# Substitutions in a minibinder against an Acetomicrobium DUF4351 protein

The target was a DUF4351 domain-containing protein from Acetomicrobium.

Target sequence: MPEFKYALIDLSLFSDEEIRQKAKGNAFLAASLELMKYVPRQDASSIMGVTDIILLPERDKLTLFWYMIYALDVEEETVWEIVKKLGGEEVMPSLAEKLIKRGKMEGKQTTLIKQLRRKFGLTHWEKEKIRSINDEAKLDAAAEAILDAESKSEVLKMLD

Starting binder sequence: DPWFILIYLAVQSIIENGDITPEMEELYERFEEAAEEYERDGRRDDIDQAELLSLLAQMILEAR

The predicted pose of the binder on its target:
Amino acid sequence: MPEFKYALIDLSLFSDEEIRQKAKGNAFLAASLELMKYVPRQDASSIMGVTDIILLPERDKLTLFWYMIYALDVEEETVWEIVKKLGGEEVMPSLAEKLIKRGKMEGKQTTLIKQLRRKFGLTHWEKEKIRSINDEAKLDAAAEAILDAESKSEVLKMLD
Amino acid sequence: DPWFILIYLAVQSIIENGDITPEMEELYERFEEAAEEYERDGRRDDIDQAELLSLLAQMILEAR
Repeated sequence: MPEFKYALIDLSLFSDEEIRQKAKGNAFLAASLELMKYVPRQDASSIMGVTDIILLPERDKLTLFWYMIYALDVEEETVWEIVKKLGGEEVMPSLAEKLIKRGKMEGKQTTLIKQLRRKFGLTHWEKEKIRSINDEAKLDAAAEAILDAESKSEVLKMLD
Repeated sequence: DPWFILIYLAVQSIIENGDITPEMEELYERFEEAAEEYERDGRRDDIDQAELLSLLAQMILEAR
């Protein structure tokens, strides 16, 4: 299908001052826009300057820091340094809890991949499908199904 | 998806900040359609994210 041509615009076209002016004193909006500008570029030093976060309520901080953790490809220690610098100490226990849950999910994915590979064999594409599942109930169902499954497709169906 | 949650909240904040012009209303409708498609199929490739970001940037330009 022919695609209508359009200019790709990103947030790097805006200065931090322009972002703050457009946010009209909404610190959460200003911080959100600044993070969406800097996080894709992995620009940790610019992220440390997003001081609008410091005075935000706990829930808003959690939202913004979790986006950082989700999208930054840096050492976990560096992420915690950023969180601490931006006034995030009060939400660190909640962030740690989210990281533990994510690690548990990754562990379930890894175990399922190993079991499926040993019992039936597993393609790279099927491995990536399992890696994309973030639903604990689906992963648990597949782990139980593999015990009685006669085919790989019976197990993979539980992930749909 | 923390990225999607953030961009959606940012768009909602822009809409709530002021009066909606006809141009802003059109951009918001396009954003909602693109966001629905992004979420429906679970696609999270760079092209789909770039489209949502482009719409957000256009809404920022249109914001008074």

Binding was never measured, and every structure and outcome described here was a computational prediction.

## I60L

The first candidate carried I60L in helix 3 and was a far poorer predicted binder than the starting design, which remained the reference. I60 had packed against target F14, K22 and L33, with its backbone hydrogen-bonded to K22. With leucine, the binder could not be placed reliably on the target, leaving no contacts to explain why so conservative a substitution cost so much.

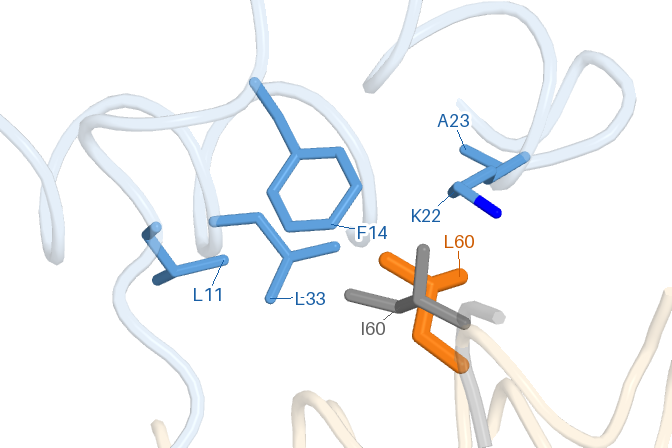
I60L near target L11, F14, K22, A23 and L33, with the old side chain in gray, the new one in orange and target residues in blue. Only one of the repeated predictions is pictured each time, with dashes for its possible hydrogen bonds; the text goes by what most predictions agree on, which may be fewer bonds.

## I7S

I7S, in helix 1, gave a much poorer predicted binder and was dropped. The isoleucine had rested against target M36, whereas the serine candidate had no dependable docked structure. A small polar side chain was probably an inadequate partner for the greasy methionine.

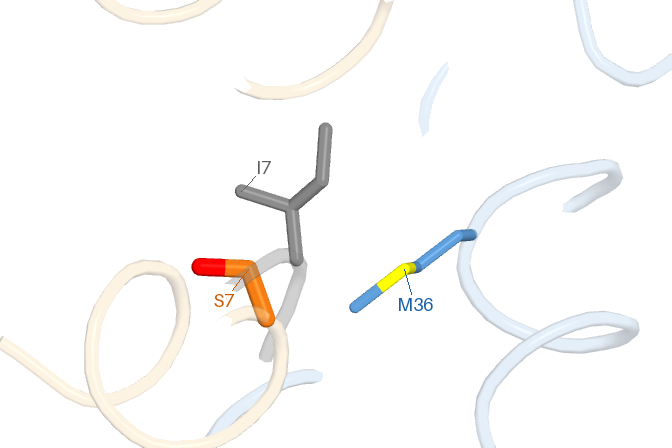
I7S beside target M36.

## S13N

With S13N in helix 1, predicted binding was about the same, so the reference stood. Serine had lain against target L29; asparagine kept that contact and added a hydrogen bond to target N26. The new bond may only have repaid the cost of taking those polar groups away from water.

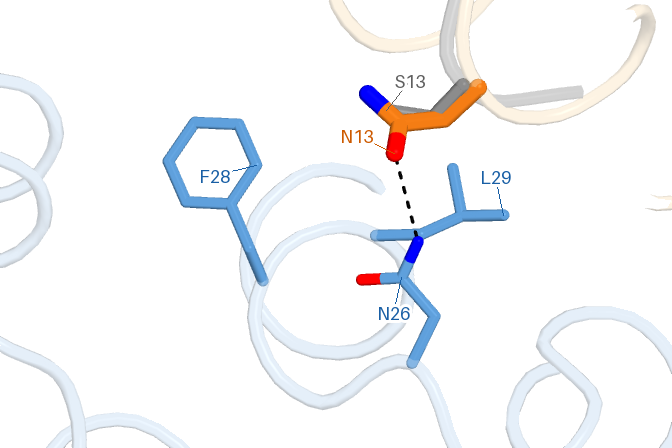
S13N with target N26, F28 and L29.

## R44P

The loop substitution R44P made a far poorer predicted binder and was discarded. R44 had no persistent contact with the target, yet the candidate yielded no trustworthy complex. Proline restricts backbone angles, so it may have disturbed the loop and the arrangement of the binder's helices.

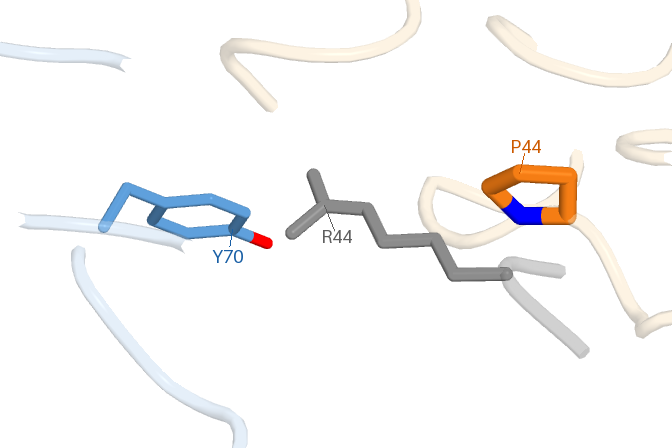
R44P near target Y70, with the candidate laid onto the earlier design's pose.

## I47E and S54N

Combining I47E and S54N in helix 3 produced a better predicted binder, which became the reference. Position 47 had no lasting target contact before or after. S54 had packed against target L8, while N54 only grazed target I9. Elsewhere, binder N17 gained a hydrogen bond to target N26, and binder A57 lost its packing on target I9. Glutamate may have suited a position away from the interface better than isoleucine, but neither substitution was tested alone.

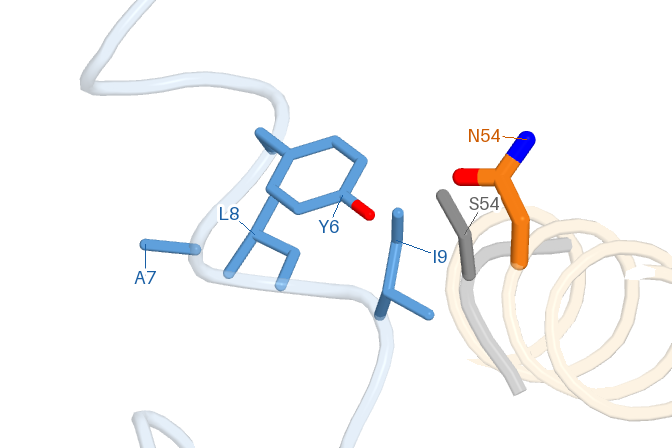
S54N alongside target Y6, A7, L8 and I9.

## G18K

The candidate with G18K, in the loop after helix 1, was a poorer predicted binder and was set aside. Glycine had only brushed target K24. Lysine hydrogen-bonded to the backbone of target K22 but brought its positive charge close to that of K24, and binder N17 lost its hydrogen bonds to the target's N26 and A23 backbone. Repulsion, or the loss of glycine's backbone freedom, may have outweighed the new bond.

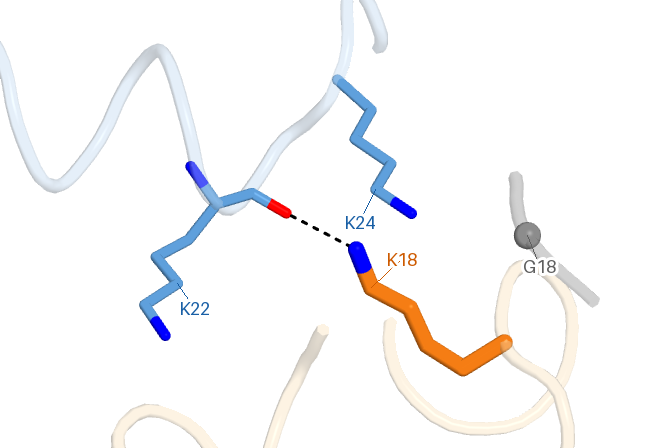
G18K with target K22 and K24.

## I60L on the I47E/S54N background

I60L was tried again in helix 3, and this time the result was a better predicted binder that became the reference. Leucine reproduced the isoleucine's packing on target F14, K22 and L33 and its backbone hydrogen bond to K22. Binder R43 lost contact with target W125, and the backbone of binder L61 lost a hydrogen bond to target K22.

These contacts did not explain the gain. The two I60L candidates differed only by I47E and S54N, which suggested that the effect of leucine depended on the rest of the helix.

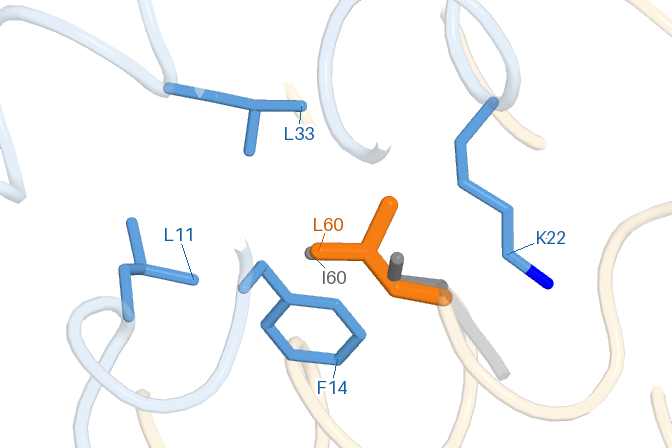
I60L among target L11, F14, K22 and L33.

## A10S

A10S in helix 1 left predicted binding essentially unchanged and was not kept. Alanine had made glancing contact with target L29, S32 and M36, and serine formed a hydrogen bond to that S32. There seemed to be room for a hydroxyl, although placing it among largely nonpolar neighbors may have offset the bond.

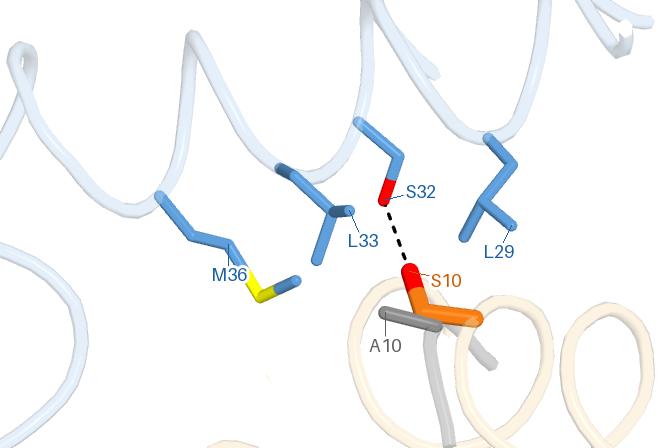
A10S facing target L29, S32, L33 and M36.

## L61Q

Neither a better nor a poorer predicted binder came from L61Q in helix 3, and leucine stayed. Packing against target F14 gave way to a hydrogen bond from the glutamine's backbone to target K22. The hydrophobic contact appeared dispensable, perhaps because binder L60 also covered F14.

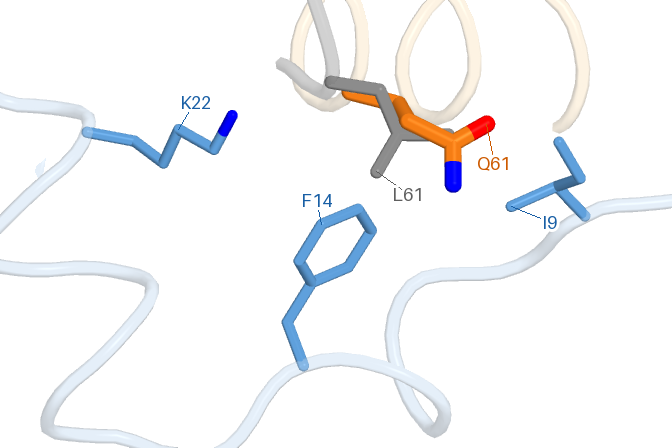
L61Q near target I9, F14 and K22.

## A57W

Introducing A57W into helix 3 resulted in a poorer predicted binder, so alanine was retained. In the reference, A57 packed against target I9, while tryptophan reached target L11, F14 and K22 as well. Binder L6 and L53 gained packing on target F28 and I9, respectively, and binder S13 traded its contact with target L29 for a hydrogen bond to target N26.

However, binder L56 lost target L11, and binder N17 lost a hydrogen bond to the target's A23 backbone. Changes across both helices suggested that the bulky ring had shifted how the binder sat.

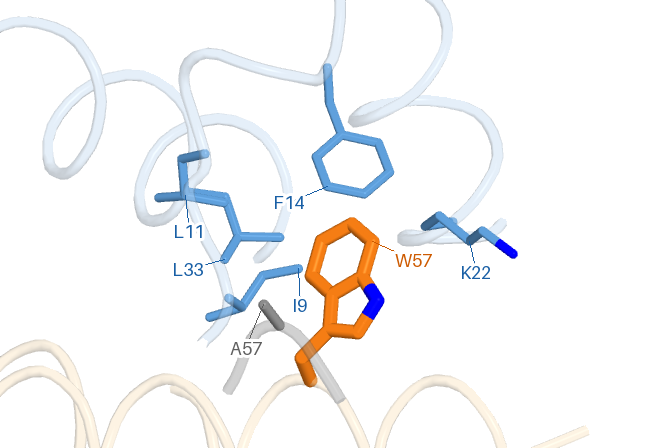
A57W among target I9, L11, F14, K22 and L33.

## L61M

The helix 3 substitution L61M gave a comparable predicted binder and was not carried forward. Methionine lay against target F14 just as leucine had, consistent with one medium-sized hydrophobic side chain standing in for another at a tolerant position.

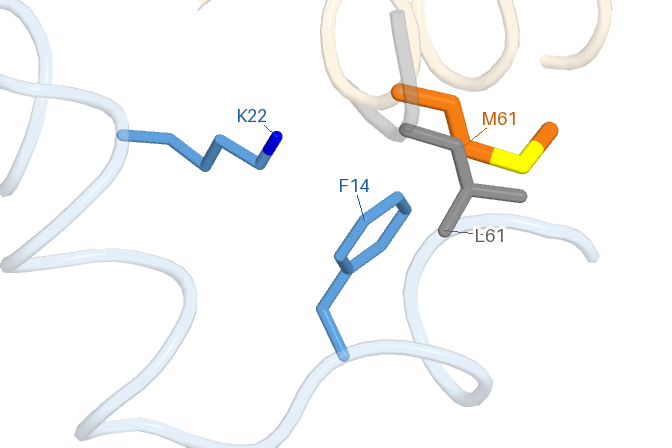
L61M beside target F14 and K22.

## D1F and P2N

Together, D1F at the N terminus and P2N at the start of helix 1 made a far poorer predicted binder, and both were dropped. D1 had only skimmed target Y70, but P2 had nestled against target W66, Y67 and Y70. No reliable binding arrangement emerged for the candidate. Losing the fit between the proline ring and these aromatics was a plausible cause, although the effect of D1F could not be separated.

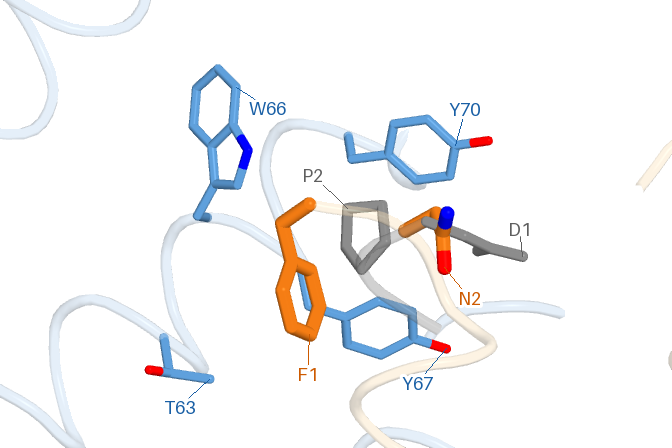
D1F and P2N with target T63, W66, Y67 and Y70.

## W3F

With W3F in helix 1, the candidate was a better predicted binder and took over as the reference. Both rings packed against target Y67. The gains appeared elsewhere, as binder L6 picked up target F28 and binder L53 picked up target M36. The smaller ring may have let the helices settle more closely while preserving the aromatic contact.

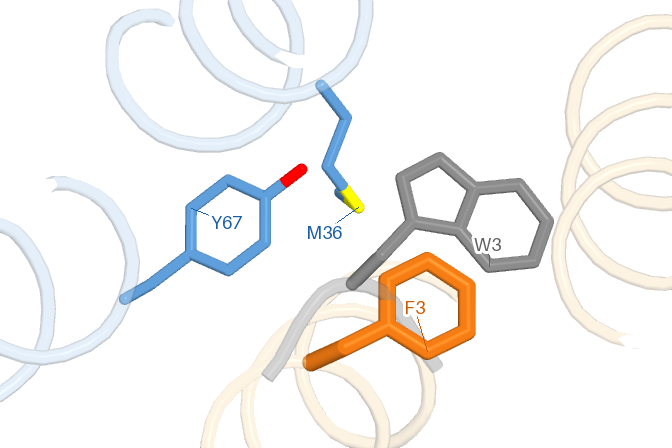
W3F near target M36 and Y67.

## S13N and L61Q

Pairing S13N in helix 1 with L61Q in helix 3 made little difference to predicted binding, and the reference stood. As before, N13 kept target L29 and hydrogen-bonded to target N26, while Q61 exchanged packing on target F14 for a backbone hydrogen bond to target K22. Binder A57 and Q58 also gained contacts with target L11 and I9, respectively. Substitutions that had been neutral separately remained so together.

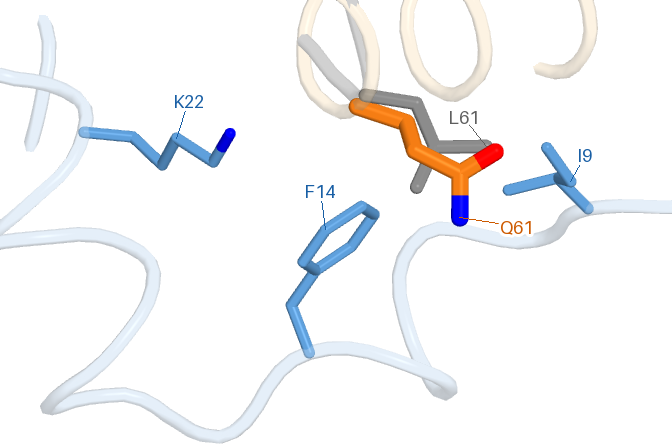
L61Q from the paired candidate, with target I9, F14 and K22.

## A10P

A much poorer predicted binder resulted from A10P in helix 1, and it was rejected. Proline packed against target L29, L33 and M36, which alanine had only brushed, and binder L53 gained target P40. Yet binder L6 lost target F28, and binder S13 and I14 both lost target L29. Proline lacks the amide hydrogen needed for helical hydrogen bonding, so it probably distorted the middle of the helix and displaced its neighbors.

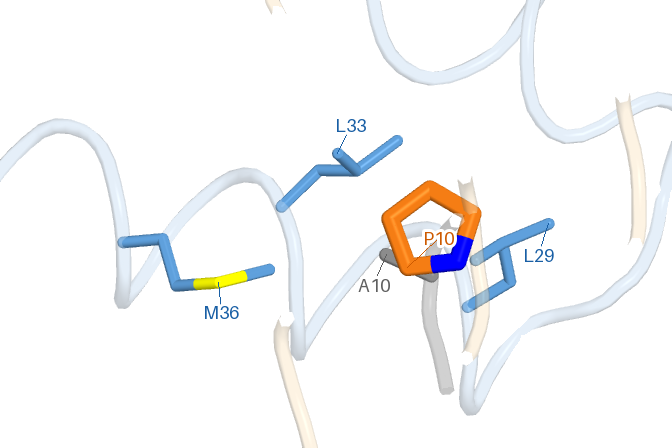
A10P facing target L29, L33 and M36.

## L9G and N17V

The candidate carrying L9G and N17V, both in helix 1, was about level with the reference as a predicted binder and was not adopted. Glycine gave up the leucine's packing on target F28. N17 had lightly touched target K22, A23, K24 and L29, whereas valine grazed only K24.

Binder L6 and I14 lost target F28 and L29, respectively, and binder R64 lost its backbone hydrogen bond to target K24, while binder L61 gained target I9. The contacts did not explain why these losses were tolerated.

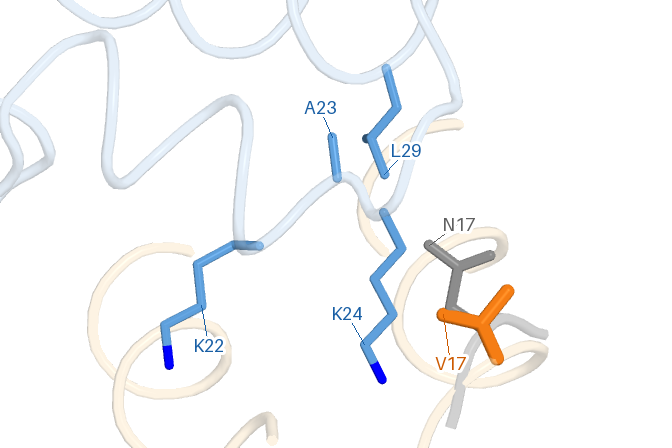
N17V from the paired candidate, with target K22, A23, K24 and L29.

## N17V

On its own, N17V gave an equivalent predicted binder, leaving the reference unchanged. Valine packed against target K24, presumably along the nonpolar part of the lysine, in place of the asparagine's light contacts. Comparison with the preceding candidate suggested that L9G had also had little net effect.

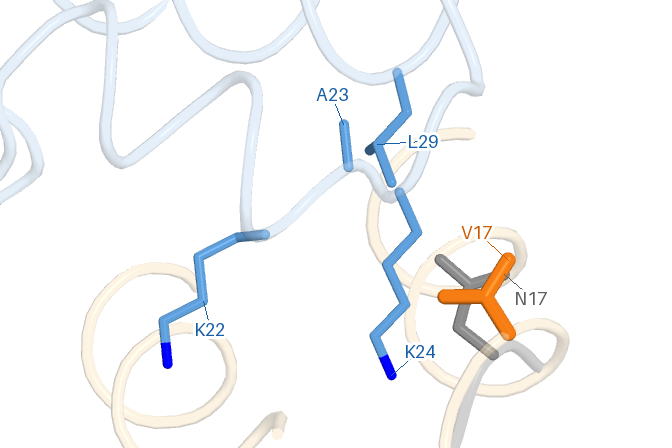
N17V near target K22, A23, K24 and L29.

## I7P

I7P in helix 1 made the candidate a poorer predicted binder, and isoleucine stayed. Proline still packed against target M36. Binder F3 gained target Y70 and A71, and the backbone of binder L61 bonded to target K22, but binder L6 lost target F28 and binder R64 lost its backbone bond to target K24. Proline may have preserved some of the nonpolar contact that serine could not offer, at the price of straining the helix.

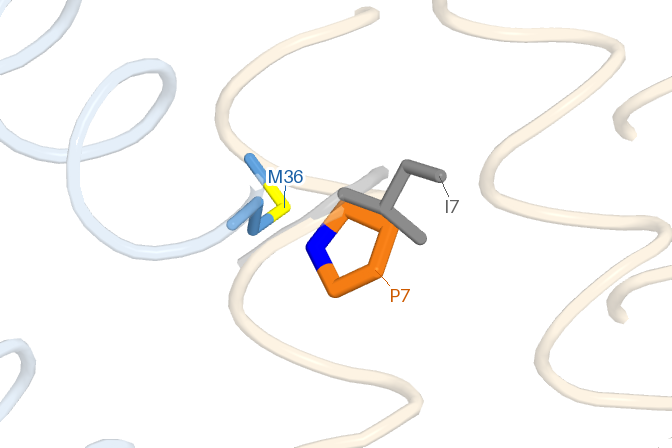
I7P beside target M36.

## R43Q and A50V

Predicted binding held roughly steady with R43Q in a loop and A50V in helix 3, and neither was kept. R43 had no stable target contact, and glutamine only just reached target W125. Valine lost the alanine's packing on target L8, while binder A57 and Q58 gained target L11 and I9, respectively. These small shifts may have balanced out.

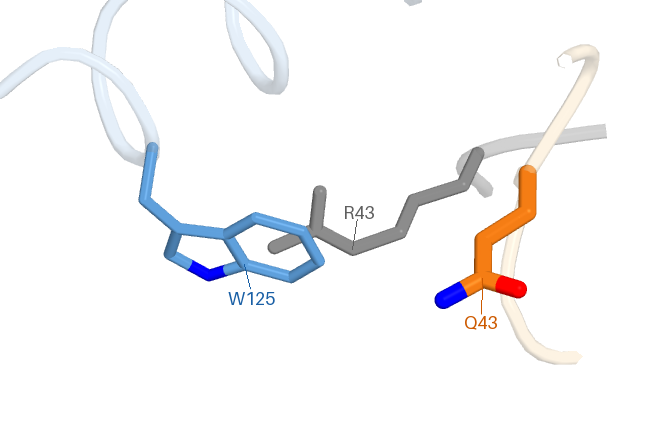
R43Q near target W125.

## The final design and what the target favored

The best design carried W3F, I47E, S54N and I60L. It was a far better predicted binder than the starting design, with a confidently modelled interface.

Final binder sequence: DPFFILIYLAVQSIIENGDITPEMEELYERFEEAAEEYERDGRRDDEDQAELLNLLAQMLLEAR

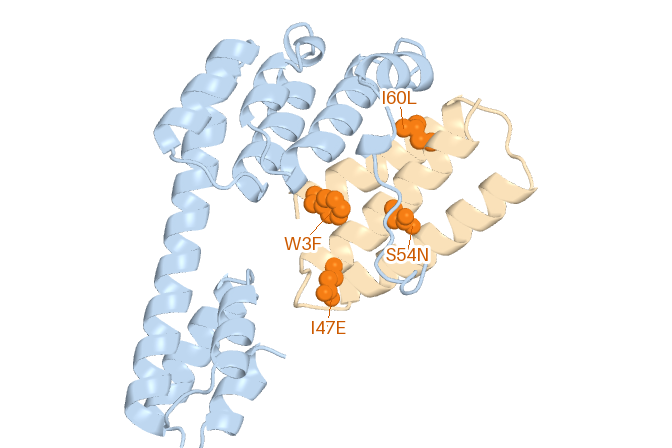
The final complex, with the target in pale blue, the binder in pale orange and the side chains that differ from the start as orange spheres.

The predictions favored a largely hydrophobic face built from helices 1 and 3. In helix 1, binder P2 met target W66, Y67 and Y70, and phenylalanine was preferred to tryptophan at position 3, beside Y67. Binder L6 spanned target F28, S32, M36, L64 and Y67, although it was never varied. Position 7 favored a nonpolar, helix-compatible side chain against target M36, and position 10 accepted small alanine or serine.

In helix 3, binder L53 and L56 covered target M36, and position 57 favored alanine over bulky tryptophan. Position 60 placed an aliphatic side chain against target F14, K22 and L33, with leucine preferred only once E47 and N54 were present. Binder N54 hydrogen-bonded to the backbone of target I9, while the binder's C-terminal backbone bonded to target K22 and K24. Binder positions 9, 13, 17 and 61 tolerated the substitutions tried.

The predictions disfavored proline at binder positions 7, 10 and 44, serine at 7, lysine at 18 next to target K24, and the combination of D1F and P2N. Extra hydrogen bonds or added bulk did not by themselves improve predicted binding, which appeared to depend more on intact helices with well-fitted nonpolar side chains.